Interviewer: What is the target?

Designer: A bacterial protein containing a helix-turn-helix domain. The binder is an antibody Fv. Every structure and outcome here is a prediction from modeled complexes, not a measurement.

Interviewer: The target sequence is MKTDAHEIIKEKRMELGLSQKQLADKAGLSHNTVYNLESNRVSTNLETYEKICKVLGIKLSSLLE

The starting Fv is VH: QVQLVQSGAEVKKPGSSVKVSCKASGGTKALANLSWVRQAPGQGLEWMGWINAVIDEINYAQKFQGRVIITADESSNTAYMELNSLKSEDTAVYYCAKYLVVKGSSGSGVLRAGFDIWGQGTMVTVSS VL: DIVLTQTPLSLPVSLGDQASISCRSSQSVVDSNGDTLLHWYLQKPGQSPKLLIYKVSNRFSGVPDRFSGSGSGTDFTLKISRVEAEDLGVYFCSQSLNESPETFGAGTKLELK

Computed backbone of the complex, before any changes:
Amino acid sequence: MKTDAHEIIKEKRMELGLSQKQLADKAGLSHNTVYNLESNRVSTNLETYEKICKVLGIKLSSLLE
Amino acid sequence: QVQLVQSGAEVKKPGSSVKVSCKASGGTKALANLSWVRQAPGQGLEWMGWINAVIDEINYAQKFQGRVIITADESSNTAYMELNSLKSEDTAVYYCAKYLVVKGSSGSGVLRAGFDIWGQGTMVTVSS
Amino acid sequence: DIVLTQTPLSLPVSLGDQASISCRSSQSVVDSNGDTLLHWYLQKPGQSPKLLIYKVSNRFSGVPDRFSGSGSGTDFTLKISRVEAEDLGVYFCSQSLNESPETFGAGTKLELK
């Protein structure tokens, strides 16, 4: 994953006017999963990034490398 | 970056309905945080309602509850506002507009900070 | 609904004048986090409104620094330090408090004497 993947996710979420909870709910994730990911506390599995990217309209490939 | 292009002007009779379209281009998920605002000739602005198609949320101003239907079609990237039971006082320019969304004081919160992107407006004239 | 009262409704000026427009809200426009959600627009004839100032005093991108916003509580002011021809039109304040419907002031027409 790119070192700034968490910033890209946060910026797009904010652009769409979504709270972390709204993003989590729509992606089928816990609020803590989104909170921890955006705060750069943990990296998670590719499936979690894919779920988030689908909601945000981000290509998963743009977050790799 | 995001542009909003609305359908053309309409002339309607009292008691009929109008459906105005707002096609978004540029950006992704551009039908998030979209409002409809109208302006009667020589008058101020009046908010009608809001949609966020990403999370399937819709809110209507109480004045228009029961007469307005706001919908979105993600496949065509187009939002719609339908106003029913038209009266002469519904004569106005109808705008779609997107909120400027900014970071709130609580770090994870977001705020709607006015409208930074507007459609060109659609004149709807209701007359006999 | 939160009522926004603008004064004056018409403001005749000469180019180069300082202009000042007031917006008063019927109740607080401060949200639970302390953010004040009061904004200003300019609408020129035949055009859509354009955002000038958001959250009381923040100039939107591309807005000249001759525009400034201030205020607190329920009293807010838009100032233009030196009016130019492109500044003529109708100015609206608005509020976007999440718990309330969006509302707008009735407008102030800035026009030549």

Where is the site?

Designer: It centers on the target helix running through Lys10 to Leu16 and the following loop, Gly17 to Ser19. Gln20, Gln22, Lys26 and Lys54 to Gly57 flank it. Antibody residues carry H: for heavy or L: for light, numbered sequentially along each chain, while unprefixed residues are the target's. Each design is compared with the parent, the best so far.

Interviewer: What does H:Ser108 to Asn do in CDR-H3?

Designer: It is predicted to strengthen binding. Serine only grazes target Arg13. Asparagine hydrogen bonds to Lys10, makes a backbone hydrogen bond with Arg13 and rests against Gln20, while the H:Gly107 backbone gains a bond to Lys10. The longer amide probably reaches polar partners that serine cannot. This becomes the parent.

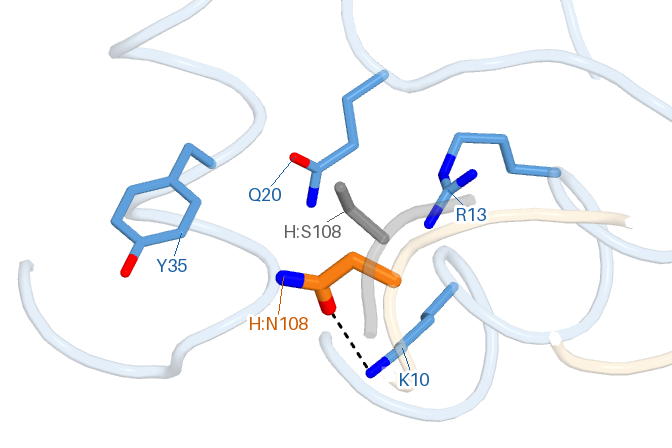
H:Ser108 to Asn, with the old side chain gray, the new one orange, and target Lys10, Arg13, Gln20 and Tyr35 blue. In every panel, a dashed line is a polar contact in that particular model; a bond that most other predictions lack is treated as absent in the text.

Interviewer: And H:Phe115 to Leu, further along that loop?

Designer: Predicted affinity is essentially unchanged. Neither hydrophobic side chain makes lasting contact with the target, and the parent stays.

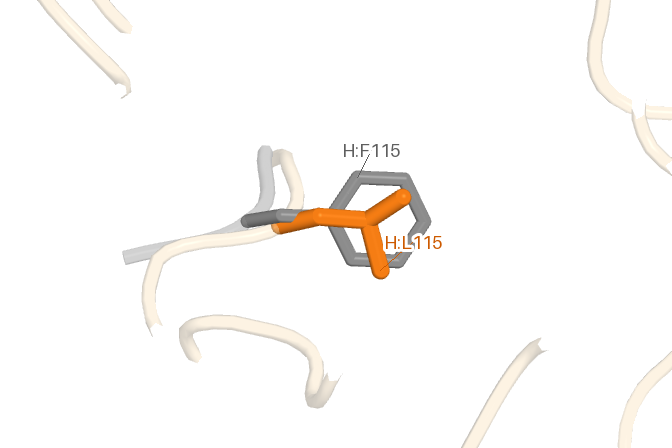
H:Phe115 to Leu, with no target residue near enough to draw.

Interviewer: What about H:Thr28 to Ser in CDR-H1 with H:Val54 to Ile in CDR-H2?

Designer: The predicted effect is negative. In the parent, threonine hydrogen bonds to target Lys12, and valine brushes Leu16, Leu18, Lys26 and Val55. The variant has no reliable pose, so I cannot say which mutation costs more. Both are dropped.

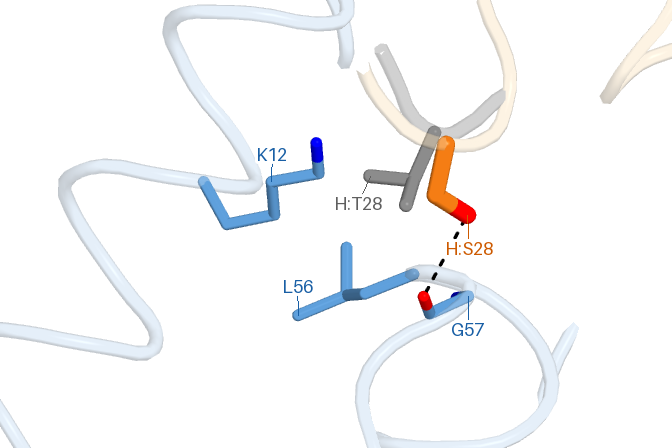
H:Thr28 to Ser, with target Lys12, Leu56 and Gly57.

Interviewer: How does H:Lys103 to Arg fare in CDR-H3?

Designer: The calculation is indifferent to it. Both residues lie against target Met14. Arginine adds a salt bridge to Glu11 but also approaches the positive Lys10, so attraction and repulsion may cancel. The parent keeps lysine.

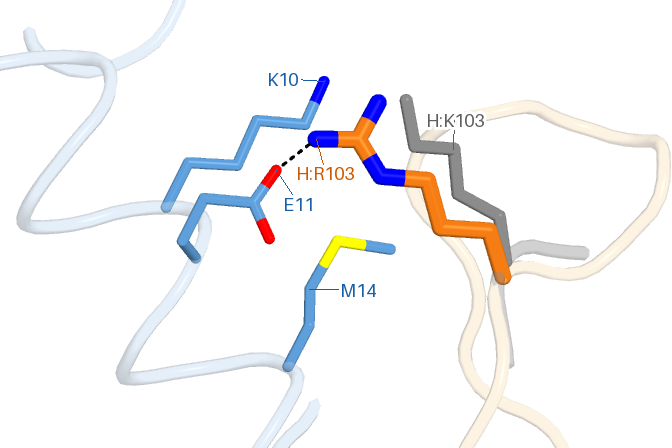
H:Lys103 to Arg, with target Lys10, Glu11 and Met14.

Interviewer: And H:Gly107 to His?

Designer: The predicted effect is neutral. Glycine's backbone bond to target Lys10 gives way to a glancing histidine contact with the same residue. The ring brings no evident benefit, and glycine stays.

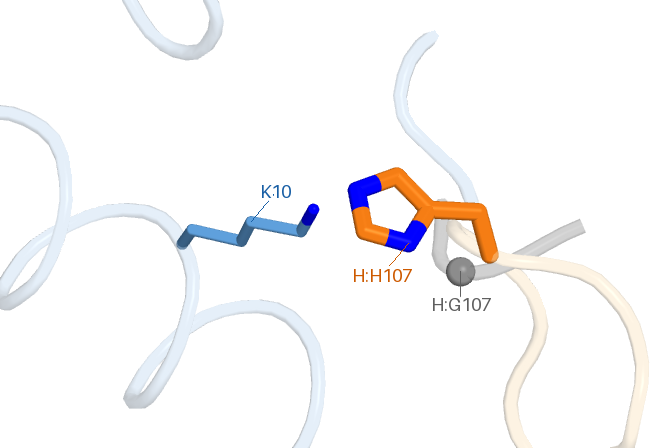
H:Gly107 to His, beside target Lys10.

Interviewer: What happens when H:Lys103 to Arg is paired with H:Val110 to Pro?

Designer: Predicted affinity increases. Valine covers target Met14 and Gly17, and proline extends that coverage to Leu18. Arginine remains against Met14 and near Lys10, without the Glu11 bridge. Since arginine alone makes no difference, proline is the likely contributor, perhaps by stiffening CDR-H3 where it meets the target's turn. Both mutations enter the parent.

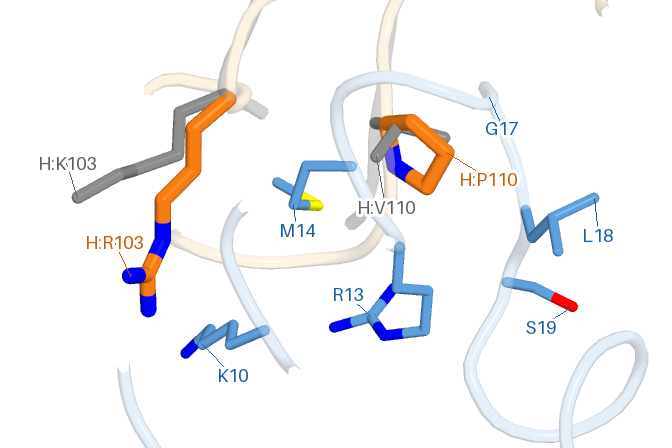
H:Val110 to Pro and H:Lys103 to Arg, with target Lys10, Arg13, Met14, Gly17, Leu18 and Ser19.

Interviewer: How about H:Pro110 to Ser with L:Glu99 to Gly in CDR-L3?

Designer: That design is a poorer predicted binder. Serine keeps target Met14 but loses Gly17 and Leu18, although H:Val54 now settles against Leu18. L:99 has no stable target contact either way. The lost packing is a plausible cause, but the two mutations are not separated, and neither is kept.

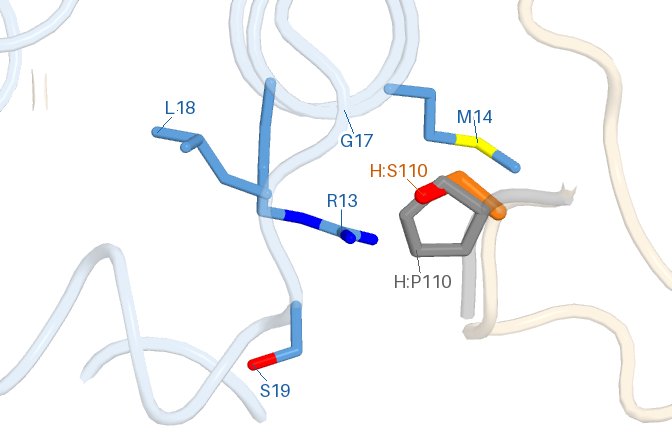
H:Pro110 to Ser, with target Arg13, Met14 and Gly17 to Ser19.

Interviewer: And H:Pro110 to Ile?

Designer: It is disfavored by the calculation. Isoleucine touches the same three target residues as proline, and H:Val54 gains Leu18, so the contacts do not explain the result. I infer that proline's shape or backbone restraint matters beyond its hydrophobicity.

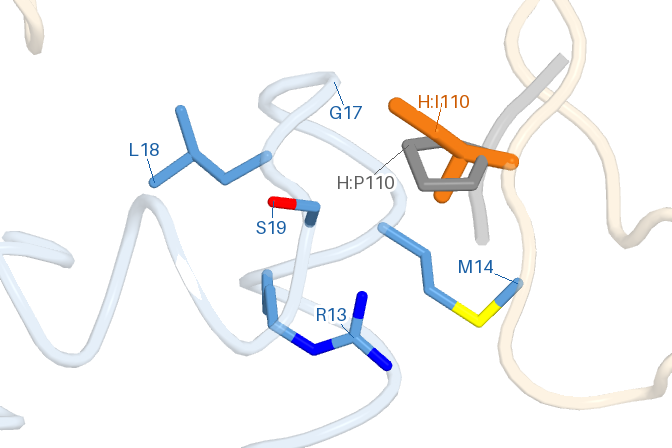
H:Pro110 to Ile, with target Arg13, Met14 and Gly17 to Ser19.

Interviewer: What does H:Pro110 to Thr do?

Designer: It is predicted to weaken binding. Like serine, threonine holds only target Met14. A hydroxyl seems a poor match for this patch, and threonine, like valine and isoleucine, lacks the constraining ring. Proline stays.

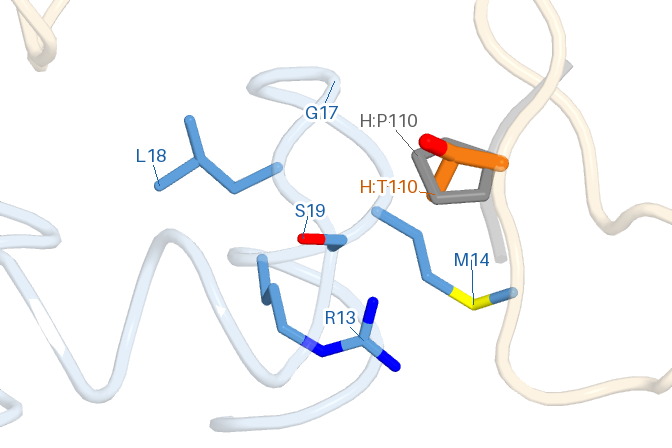
H:Pro110 to Thr, with target Arg13, Met14 and Gly17 to Ser19.

Interviewer: In CDR-H2, what about H:Val54 to Arg with H:Ile55 to Thr?

Designer: Predicted affinity decreases sharply. The parent's isoleucine lies against target Leu18 and Gln22, with valine at the edge of a largely hydrophobic patch. No trustworthy pose emerges for the variant. A bulky charge beside those leucines could hurt, as could a smaller, more polar residue at H:55. The parent stands.

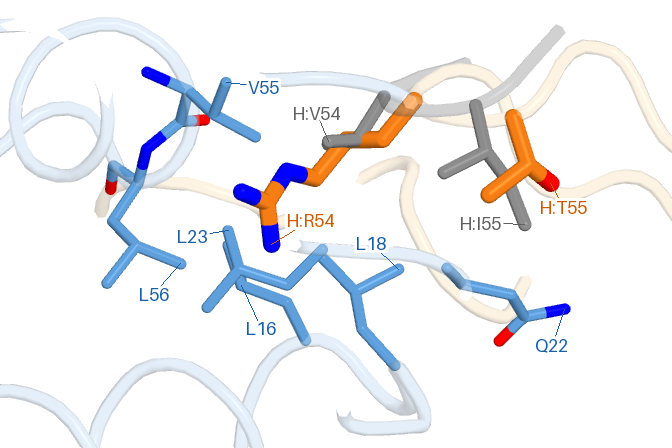
H:Val54 to Arg and H:Ile55 to Thr laid onto the parent's pose, with target Leu16, Leu18, Gln22, Leu23, Val55 and Leu56.

Interviewer: And H:Val54 to Met with H:Asp56 to Trp?

Designer: The calculation strongly disfavors that pair. Tryptophan cannot reproduce aspartate's salt bridge to target Lys26, and both replacements add bulk where valine and aspartate sit. Lost charge pairing or crowding may be responsible, but the modeled pose is too uncertain to tell. Neither carries forward.

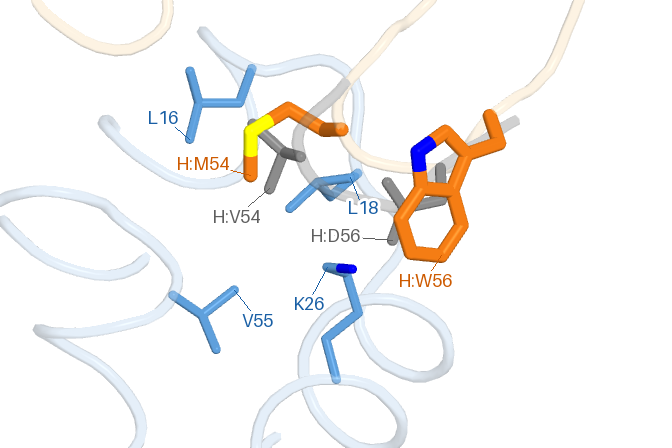
H:Val54 to Met and H:Asp56 to Trp, with target Leu16, Leu18, Lys26 and Val55.

Interviewer: What is the effect of H:Lys29 to Leu in CDR-H1?

Designer: The predicted effect is negative. Lysine stretches across target Leu16, Leu56 and Gly57, whereas leucine meets Glu15 instead, and H:Thr28 loses its backbone bond to Lys12. New contacts from H:Asn33 and H:Val54 to Leu16, and from H:Ile55 to Lys26, apparently do not compensate. This position may need a long, unbranched side chain, and the parent keeps lysine.

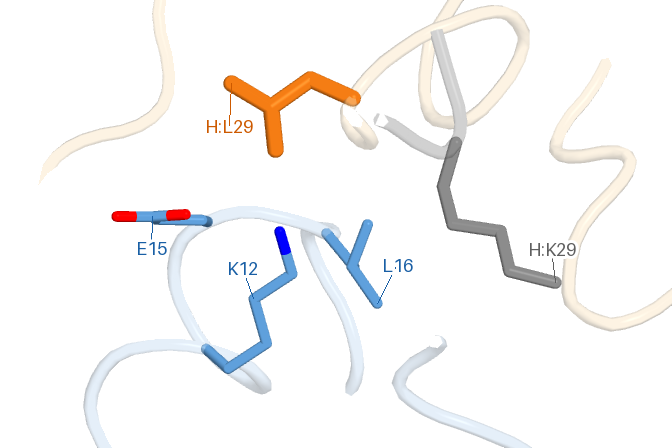
H:Lys29 to Leu, with the parent laid onto the new pose and target Lys12, Glu15 and Leu16 drawn.

Interviewer: How about H:Ile55 to Glu with H:Asp56 to Asn?

Designer: This is a far poorer predicted binder, with no dependable pose. It replaces the hydrophobic partner of target Leu18 and Gln22 with a charge, and neutralizes the partner of Lys26. Moving the acid one position along does not seem to preserve the arrangement, though either mutation could dominate. Both are discarded.

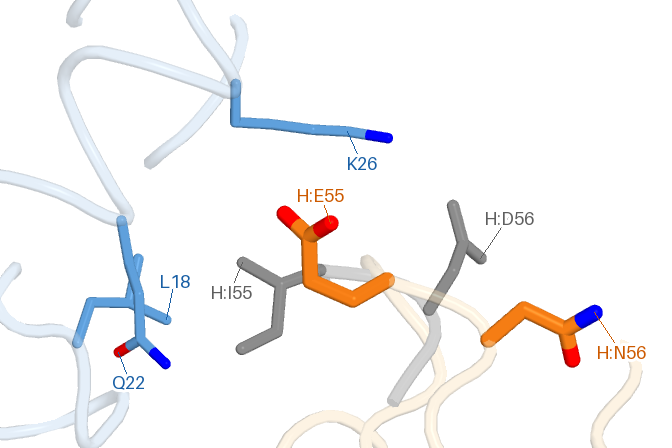
H:Ile55 to Glu and H:Asp56 to Asn laid onto the parent's pose, with target Leu18, Gln22 and Lys26.

Interviewer: And H:Lys29 to Arg with H:Val101 to Asn in CDR-H3?

Designer: Together they are predicted to strengthen binding. Arginine keeps target Leu16 and Gly17's distant counterpart Gly57, gives up Leu56 and hydrogen bonds to the Lys54 backbone. Asparagine trades valine's packing on Met14 and Gly17 for a bond to the Met14 backbone, and H:Gly109 gains a backbone bond with Arg13. Carbonyls near helix ends often have room for another hydrogen bond, which could suit both new side chains. The credit belongs to the pair, and this becomes the parent.

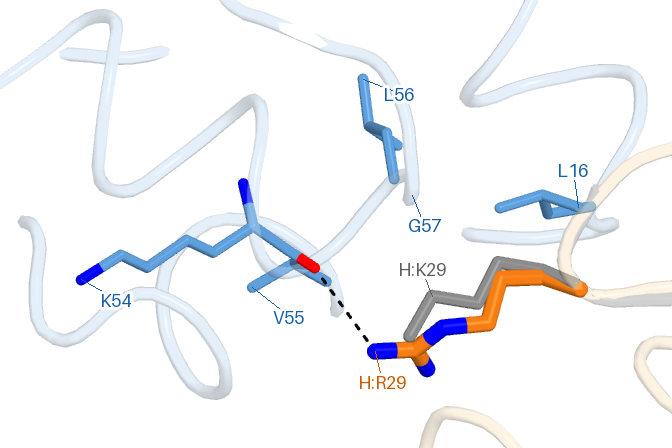
H:Lys29 to Arg, with target Leu16 and Lys54 to Gly57.

Interviewer: What about H:Asn101 back to Val, with H:Ser106 to Gly?

Designer: Predicted affinity decreases. Valine only skims target Met14, Glu15 and Gly17, and both the bond to the Met14 backbone and the H:Gly109 bond to Arg13 disappear. H:106 makes no persistent contact in either form. This fits a useful role for asparagine, although glycine could also loosen the loop. The parent is unchanged.

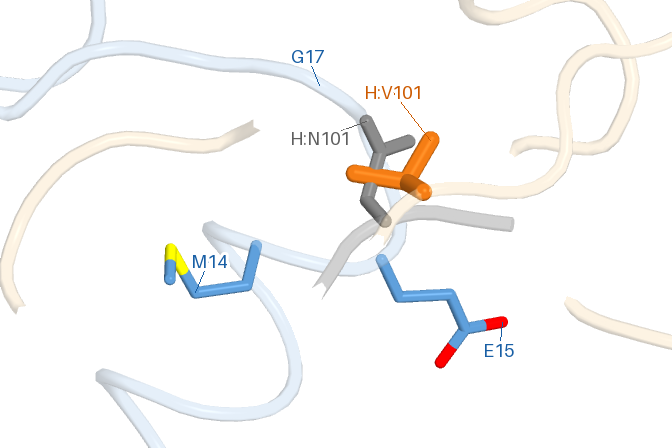
H:Asn101 to Val, with target Met14, Glu15 and Gly17.

Interviewer: And H:Gly109 to Thr with L:Glu99 to Ile?

Designer: The pair is favored by the calculation. Threonine loses glycine's backbone bond to target Arg13 and only lightly touches Met14, while L:99 has no consistent target contact before or after. The contacts do not account for the gain, and neither mutation can be singled out. Both are kept.

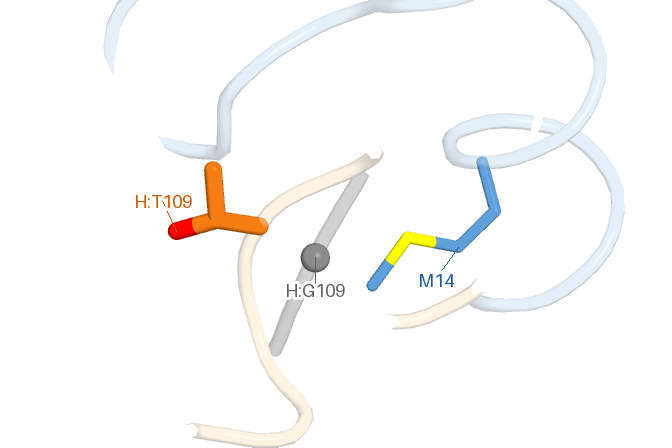
H:Gly109 to Thr, beside target Met14.

Interviewer: Which design is best overall?

Designer: That last one, a far better predicted binder than the start, with a moderately confident modeled interface. It carries H:Arg29, H:Asn101, H:Arg103, H:Asn108, H:Thr109, H:Pro110 and L:Ile99.

Its sequence is VH: QVQLVQSGAEVKKPGSSVKVSCKASGGTRALANLSWVRQAPGQGLEWMGWINAVIDEINYAQKFQGRVIITADESSNTAYMELNSLKSEDTAVYYCAKYLNVRGSSGNTPLRAGFDIWGQGTMVTVSS VL: DIVLTQTPLSLPVSLGDQASISCRSSQSVVDSNGDTLLHWYLQKPGQSPKLLIYKVSNRFSGVPDRFSGSGSGTDFTLKISRVEAEDLGVYFCSQSLNISPETFGAGTKLELK

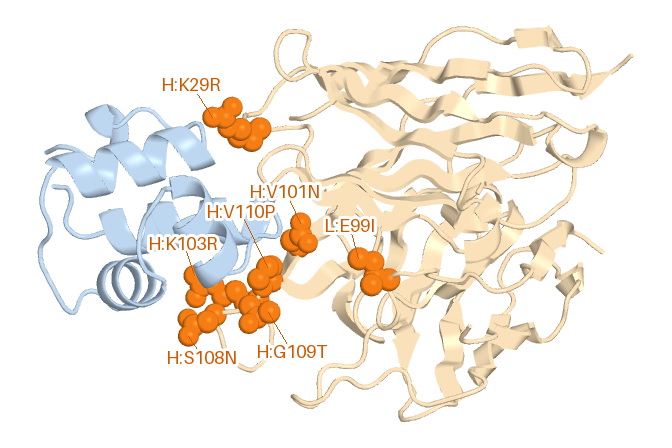
The final complex, with the target pale blue, the binder pale orange and side chains differing from the start as orange spheres.

Interviewer: What does this target want from a binder?

Designer: The predictions favor a heavy-chain interface that combines compact packing with hydrogen bonds to the target's backbone. In CDR-H3, they favor proline at H:110 over Met14, Gly17 and Leu18, and an amide at H:108 reaching Lys10 and Arg13. The best design also has an amide at H:101, which in its model bonds to the Glu15 backbone. Lysine or arginine serves at H:103, where arginine ends up paired with Glu7.

In CDR-H1, they favor keeping H:Thr28 on Lys12 and a long hydrogen-bond donor at H:29, lying across Leu16 toward the Lys54 and Val55 backbone. In CDR-H2, H:Asn52 bonds to the Leu16 backbone, and the favored arrangement is a small hydrophobe at H:54, isoleucine at H:55 against Leu18 and Gln22, and an acid at H:56 facing Lys26.

They argue against replacing H:Pro110, putting leucine at H:29, or reworking H:54 to H:56, though that stretch is tested only through paired mutations.